User: The target is the crossover junction endodeoxyribonuclease RuvC from Anaeromyxobacter dehalogenans, and the binder is a nanobody. How does the starting design sit on it?

Target: MIVLGIDPGSRRCGYGVVAREGARLTVVESGVLVPGDLPMAQRLGRILDGLDALIARARPAEASVEAVFSGASPRSALVLGQARGVALAAAARAGLPVFEYAPSEVKLAFTGNGRAGKDQMLRTARMLLGAAPGLSDEADALAIAVCHLARRAFAVPAAGAGRAAAARAAAARLRPSRRDHRGTP

Starting design: EVQLVESGGGLVQPGRSLTLSCAASGFLFHMYVMGWYRQAPGKQRELVAAIYATETKYADSVKGRFTISRDNAKNSIYLQMNSLRPEDTALYYCAARSVFDESYQYWGQGTQVTVSS

Predicted structure:
Amino acid sequence: MIVLGIDPGSRRCGYGVVAREGARLTVVESGVLVPGDLPMAQRLGRILDGLDALIARARPAEASVEAVFSGASPRSALVLGQARGVALAAAARAGLPVFEYAPSEVKLAFTGNGRAGKDQMLRTARMLLGAAPGLSDEADALAIAVCHLARRAFAVPAAGAGRAAAARAAAARLRPSRRDHRGTP
Amino acid sequence: EVQLVESGGGLVQPGRSLTLSCAASGFLFHMYVMGWYRQAPGKQRELVAAIYATETKYADSVKGRFTISRDNAKNSIYLQMNSLRPEDTALYYCAARSVFDESYQYWGQGTQVTVSS
């Protein structure tokens, strides 16, 4: 099972591709897309291109994205929403089911602490994944992917024949993004 | 060394409440599904409740009456049992598995709950 985690941003977009095989987690690819000092529309276009190339290359089965919370200024929320919209569109065009998690849910699943700071997220990435992310955006994206893999695994106990069908049924019971309206199981 | 230590069992009257606790050690607690199982005499062991992060599962027979909760700081889970019935009488076990494993690897010794007039 290969999952793409995305930590959206218009200036830095973190990504983490994590494969699960039984109890083993492997980082397939991770990093940060940095579009450069450009107008917003051009930055979003470069992020879209980067995500499209990543998805084509890594071929994840599902995508996981951090949910937006209120509490930011209206302008900051708008900017984040634009970057997030690009991430959702890239996944949707590739036919990937998209799942959303609150920041506290991601932190809780990854570290055991829903208020984990930057240092705890980086330490957990090293301990759990053997990763050495250079930026917190990369660690956050890896944590988003792991959060989804863990919640997916809890929803469906893996057992024998029918594992793939059970996994699809369990994924359908998670709270997918409502962007495409096809899929409340 | 992994340890799961249950407590809080006892004899109670029907309709009353009881809280079970399980203290865990020896593994990375937040990466584990924690569960309560029970076994009545002559019956198979059955799932009562399970928890991972904030996600919970319950047996149909206990929904609305029992609540599982988790405290990662104390490496502990709890089972609040309300509106107890004689059929809830069983030995209650704490159990743990990695969220990525198919089956529970670790089990406590159990705590007896007896619901009787």

Reply: The nanobody lies against a mostly helical surface. In CDR1, His30 hydrogen-bonds to the backbone of target Phe110, and Met31 touches target Leu128. Binder Val33, Ala50, Tyr52, Glu55, Lys57 and Val99 gather around target Phe154, with Glu55 also forming a salt bridge to target Arg151. In CDR3, Phe100 rests against target Arg20, Ala23, Leu25, Leu149, Ala150 and Ala153, while Glu102 pairs with target Arg163.

All structures and outcomes here are computed predictions, not laboratory measurements. Numbering runs sequentially along each chain rather than by an antibody scheme. Each mutant is compared with the parent sequence, meaning the best binder up to that point.

User: What happens with Phe100 to Asp?

Reply: The mutant ranks far lower. Phenylalanine covers a largely nonpolar patch and makes a backbone hydrogen bond to target Arg20, whereas the aspartate version cannot be placed reliably. A short, charged side chain probably suits that patch poorly.

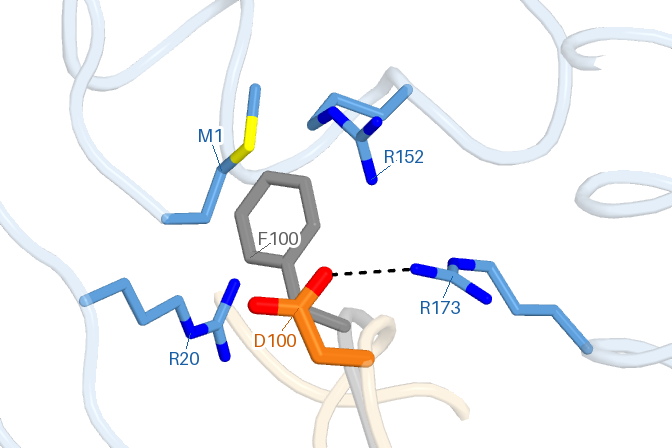
Phe100 to Asp, with the old binder overlaid on the new pose, the old side chain gray, the new one orange, and target Met1, Arg20, Arg152 and Arg173 blue. Each close-up shows one of several predicted models, with close polar atoms joined by dashes; only those that persist from model to model count as bonds in the text.

User: And Tyr52 to Ile, in CDR2?

Reply: Predicted binding is much weaker. The tyrosine ring lies against target Ala150 and Phe154, and with isoleucine no dependable arrangement emerges. A branched side chain may be unable to replace the flat aromatic face.

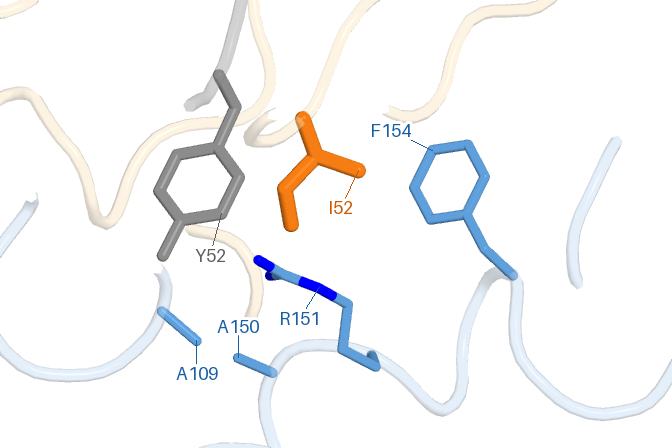
Tyr52 to Ile, beside target Ala109, Ala150, Arg151 and Phe154.

User: How does Phe100 to Ile fare?

Reply: It ranks worse. Isoleucine touches target Ala23, Arg24 and Leu25 but loses Arg20 and the helix bearing Leu149, Ala150 and Ala153. Several binder contacts with target Phe154 also go, despite gains elsewhere. Being hydrophobic seems insufficient without the reach of a ring.

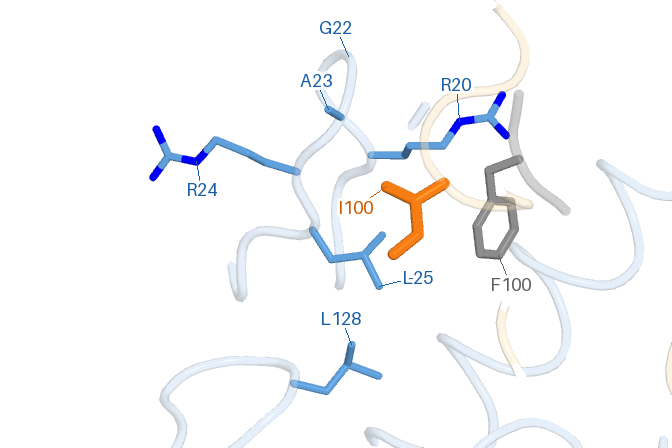
Phe100 to Ile, with the old binder overlaid on the new pose, near target Arg20, Ala23, Arg24 and Leu25.

User: What about Glu102 to Gly?

Reply: The predicted effect is slightly negative. The salt bridge to target Arg163 disappears, and glycine makes no lasting contact. The small cost suggests a minor role for that charge pair, though added loop flexibility could also matter.

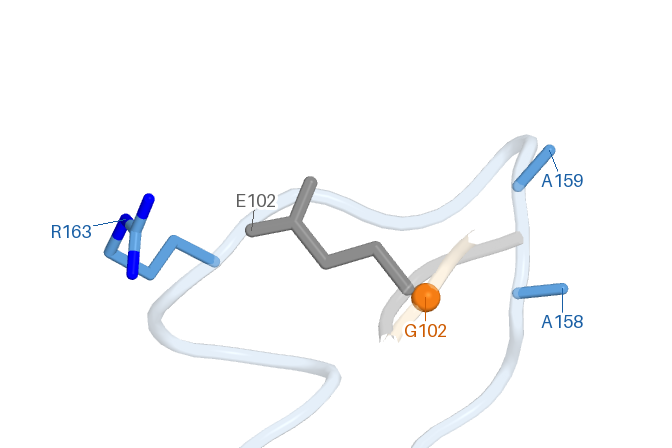
Glu102 to Gly, with target Ala158, Ala159 and Arg163.

User: What does Leu28 to Thr do in CDR1?

Reply: It ranks about the same, so the parent sequence stays. Neither side chain holds a steady contact with the target. Changes elsewhere, including a hydrogen bond from binder Thr54 to target Arg151, bring no net benefit.

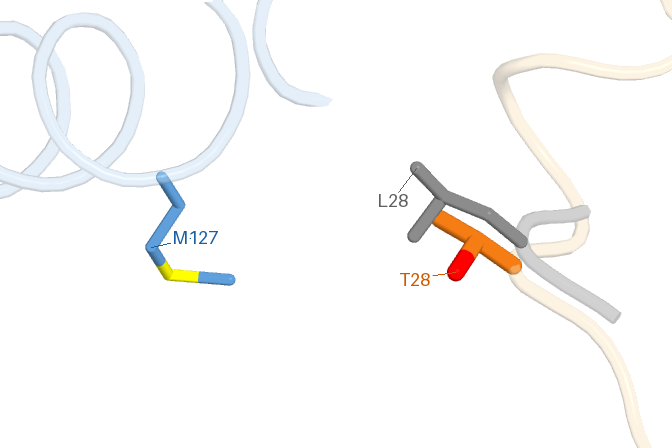
Leu28 to Thr, near target Met127.

User: And Lys57 to Phe, in CDR2?

Reply: This mutant is far inferior by the score. Lysine leans on target Phe154 and hydrogen-bonds to its backbone. Phenylalanine instead meets target Ala167, Arg168 and Ala171 as the nanobody shifts, and binder Val33, Ala50 and Val99 all leave Phe154. Breaking up that cluster is a likely cause.

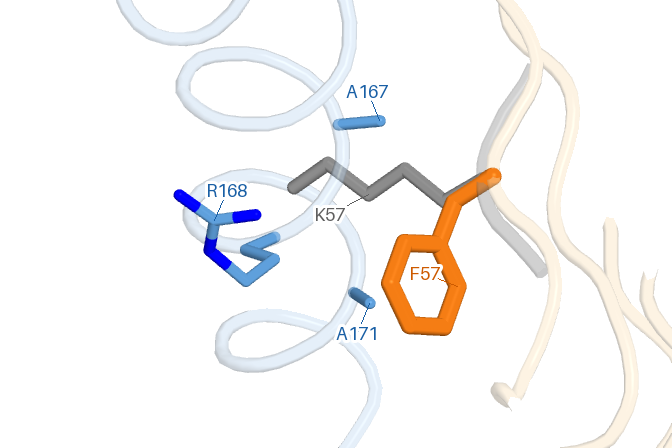
Lys57 to Phe, with the old binder overlaid on the new pose, beside target Ala167, Arg168 and Ala171.

User: What comes of Val99 to Met, in CDR3?

Reply: It ranks much worse. Valine fits against target Ala150 and Phe154, while methionine leaves the binding position uncertain. The longer side chain may crowd this spot, but there is no trustworthy structure to confirm that.

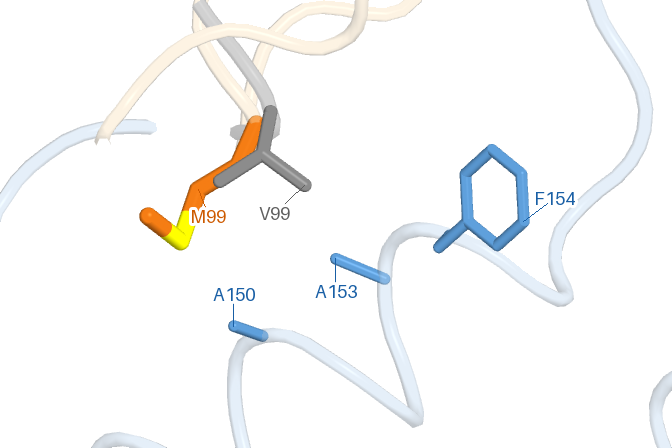
Val99 to Met, with target Ala150, Ala153 and Phe154.

User: How about Phe100 to Trp?

Reply: Predicted binding is essentially unchanged, and Phe100 stays. Tryptophan touches the same target residues and keeps the backbone hydrogen bond to target Arg20. Set beside aspartate and isoleucine, it suggests that the patch favors an aromatic ring, with no reward for a larger one.

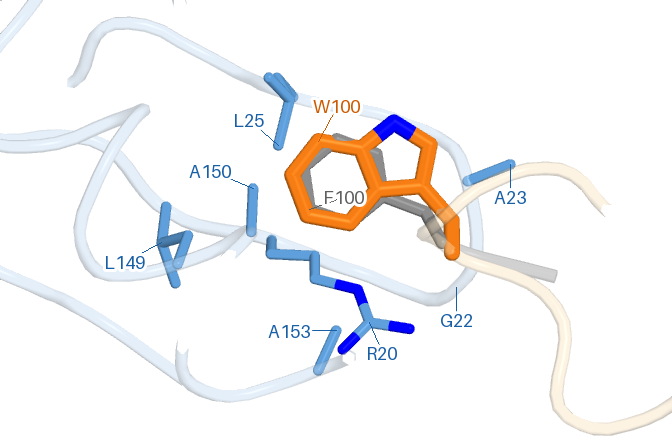
Phe100 to Trp, among target Arg20, Ala23, Leu25, Leu149, Ala150 and Ala153.

User: And Ala50 to Val, in CDR2?

Reply: The predicted effect is neutral, and the swap is not kept. Both side chains touch target Phe154, so there appears to be room for a little more bulk. New contacts elsewhere, with target Ala155, Ala158 and Ala159, give no advantage.

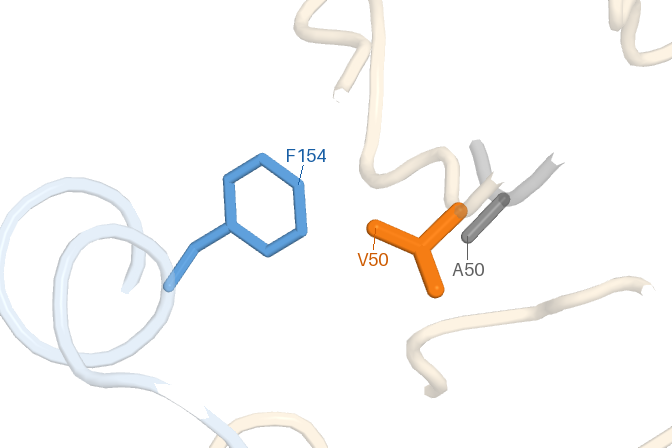
Ala50 to Val, next to target Phe154.

User: What does Tyr52 to Phe do?

Reply: It ranks higher and becomes the parent sequence. The ring still lies against target Ala150 and Phe154, so the contacts alone do not explain the gain. Only the hydroxyl is removed, and a polar group may be costly to bury in these nonpolar surroundings.

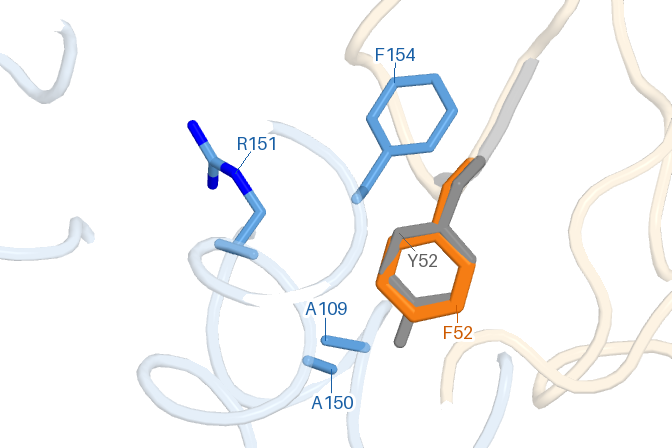
Tyr52 to Phe, beside target Ala109, Ala150, Arg151 and Phe154.

User: What about Ser98 to Pro, in CDR3?

Reply: Predicted binding is stronger, and Pro98 joins Phe52 in the parent sequence. Neither serine nor proline steadily touches the target. The pose shifts, with binder Asp101 reaching target Ala23 and binder Val99 leaving target Phe154. Proline restricts the backbone, so it may help by holding the loop in a useful shape.

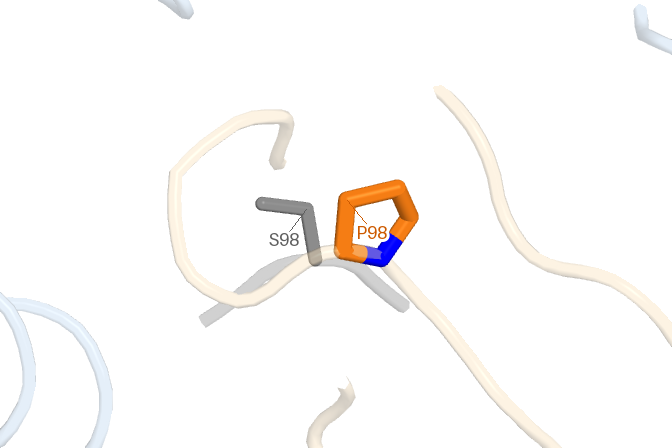
Ser98 to Pro, with the old binder overlaid on the new pose and no target residue near enough to draw.

User: How does Lys57 to Ile fare?

Reply: It ranks level with the parent sequence, which keeps lysine. In a shifted pose, isoleucine loses the hydrogen bond to target Phe154 and a contact with Ala155, yet still touches Phe154 and adds target Ala158 and Arg173. That hydrogen bond therefore looks dispensable here.

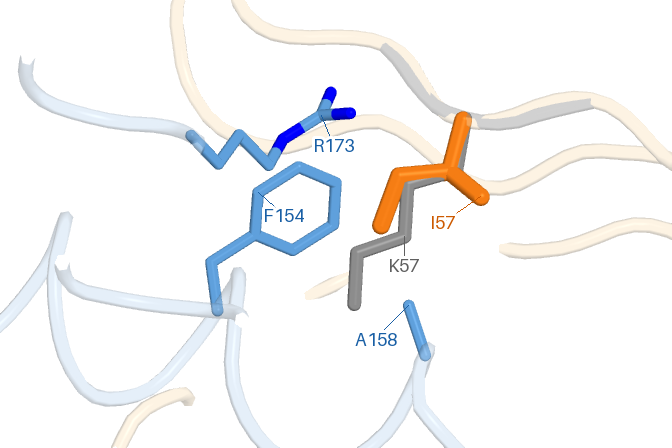
Lys57 to Ile, with the old binder overlaid on the new pose, near target Phe154, Ala158 and Arg173.

User: And His30 to Trp?

Reply: The predicted effect is positive, and Trp30 is carried forward. It preserves the hydrogen bond to the backbone of target Phe110 and the contacts with Thr111 and Gly112, while adding packing against target Phe110 and Met127. The broader ring may account for the gain, although the pose also moves.

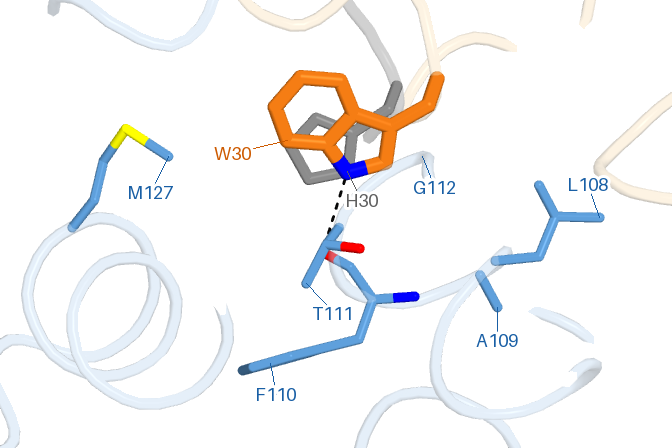
His30 to Trp, with target Phe110, Thr111, Gly112 and Met127.

User: What happens with Leu28 to Gln and Tyr104 to Thr together?

Reply: The pair is slightly superior by the score, and both enter the parent sequence. Leu28 by now touches target Met127, as does glutamine. In CDR3, Tyr104 rests on target Arg168, whereas threonine has no stable partner. The pose shifts, and binder Trp30 stops packing against target Phe110. Neither swap can be credited separately.

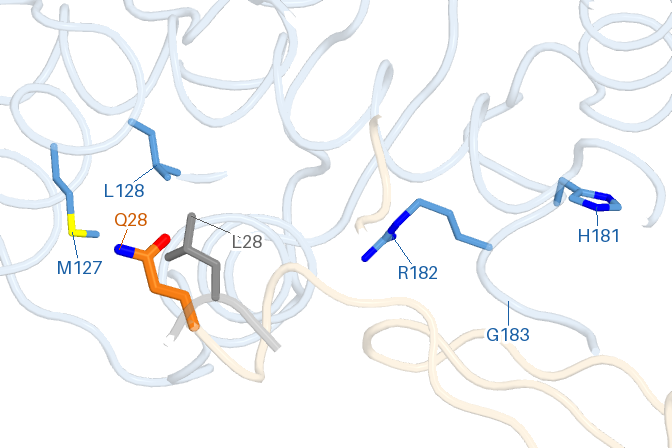
Leu28 to Gln, near target Met127, Leu128, His181, Arg182 and Gly183.

User: What does Phe100 to Ile do in this parent sequence?

Reply: Predicted binding is weaker. This time isoleucine retains the backbone hydrogen bond to target Arg20 and touches Ala23, Leu25 and Leu149, but it misses target Val146, Ala150 and Ala153. Both isoleucine mutants lose contact with that helix, which supports the need for a ring to span the patch.

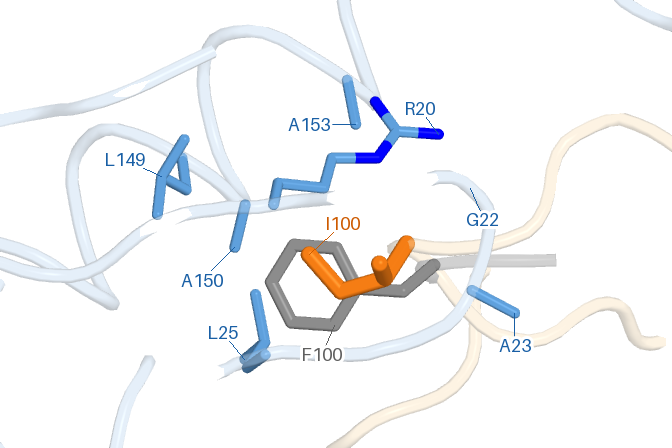
Phe100 to Ile, among target Arg20, Ala23, Leu25, Leu149, Ala150 and Ala153.

User: And taking Trp30 back to His?

Reply: The mutant ranks about equally, so Trp30 remains. Histidine loses target Met127 but keeps Thr111, Gly112 and the hydrogen bond to Phe110. Tryptophan's earlier advantage may thus depend on the surrounding sequence and pose.

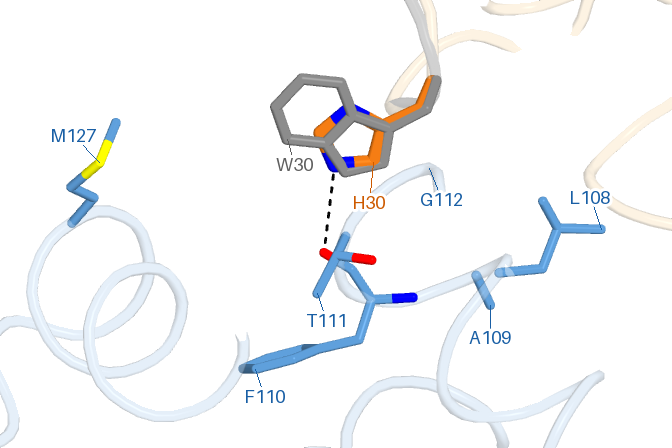
Trp30 to His, with target Phe110, Thr111, Gly112 and Met127.

User: What about Phe52 back to Tyr?

Reply: It ranks lower, and Phe52 stays. Both rings touch target Ala150 and Phe154, but tyrosine trades target Ala109 for Arg151, and binder Ala53 also loses Ala109. The comparison agrees in both directions, suggesting that the hydroxyl is unwelcome here.

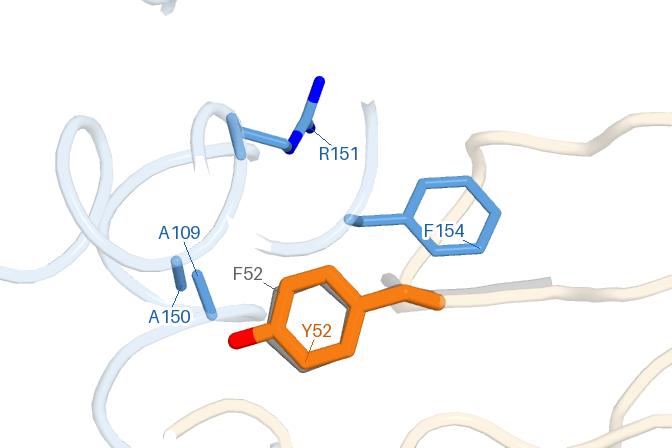
Phe52 to Tyr, beside target Ala109, Ala150, Arg151 and Phe154.

User: How does Thr56 to Asp fare, in CDR2?

Reply: By the score it is about even, and it is not adopted. Either residue only grazes target Phe154, which may be why adding a charge matters so little.

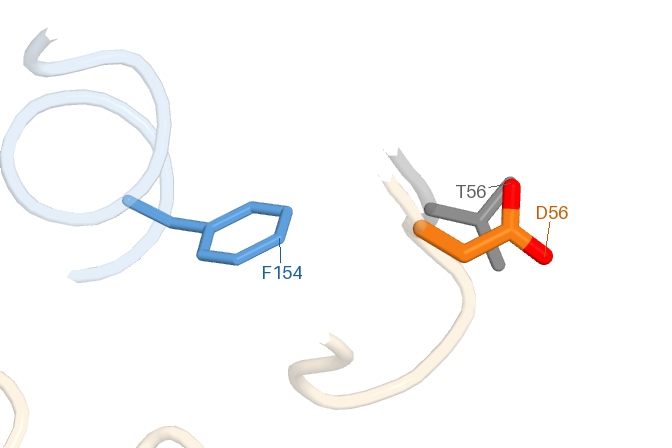
Thr56 to Asp, near target Phe154.

User: And Lys57 to Asn?

Reply: Predicted binding hardly changes, so lysine stays. Asparagine gives up target Ala155 and the hydrogen bond to Phe154, bonding instead to the backbone of target Ala169 and Ala170. Like isoleucine, and unlike phenylalanine, it remains against Phe154, which may be what makes it tolerable.

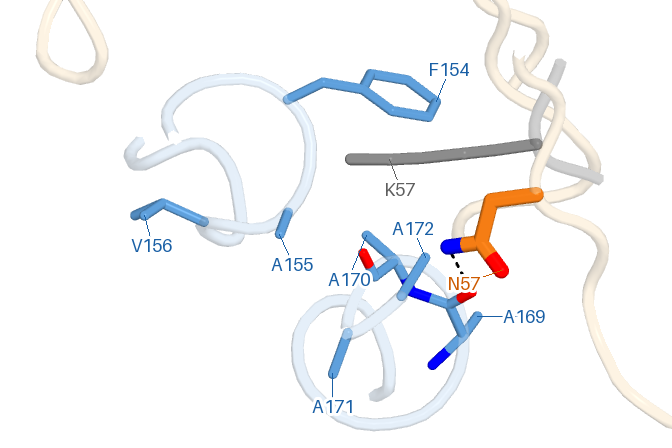
Lys57 to Asn, with target Phe154, Ala155, Ala169, Ala170 and Ala172.

User: Which design is best overall, and what does this target want from a binder?

Reply: The best design carries Leu28 to Gln, His30 to Trp, Tyr52 to Phe, Ser98 to Pro and Tyr104 to Thr. It ranks far higher than the start, and its interface is predicted with confidence.

Final design: EVQLVESGGGLVQPGRSLTLSCAASGFQFWMYVMGWYRQAPGKQRELVAAIFATETKYADSVKGRFTISRDNAKNSIYLQMNSLRPEDTALYYCAARPVFDESTQYWGQGTQVTVSS

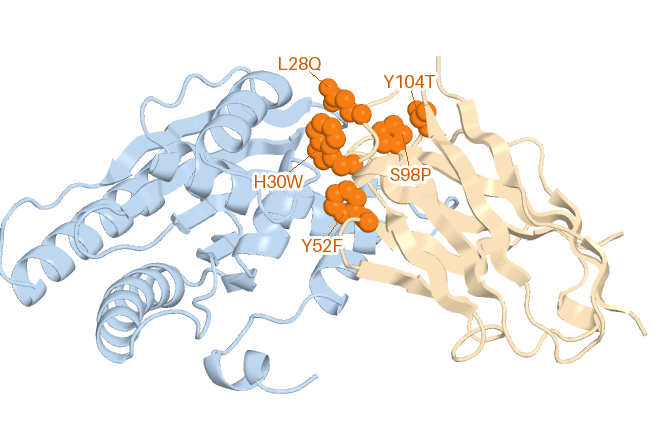
The whole final complex, with the target pale blue, the binder pale orange and side chains that differ from the start as orange spheres.

The predictions favor two aromatic anchors. Binder position 100 spans the patch from target Arg20 and Leu25 to the helix around Ala150, where phenylalanine and tryptophan serve about equally. Position 52 does best with phenylalanine, set against target Ala109, Ala150 and Phe154. Binder Val33, Ala50, Glu55 and Lys57 complete the cluster around Phe154, with valine tolerated at 50 and isoleucine or asparagine at 57.

Around these anchors, the predictions favor proline at binder position 98, probably for loop shape, and keeping the compact valine at 99. At 30, either tryptophan or histidine hydrogen-bonds to the target backbone, with tryptophan ahead in only one setting. Glutamate at 102, finally paired with target Arg20, showed a slight edge over glycine. The swaps to avoid are aspartate or isoleucine at 100, isoleucine or a return to tyrosine at 52, methionine at 99 and phenylalanine at 57.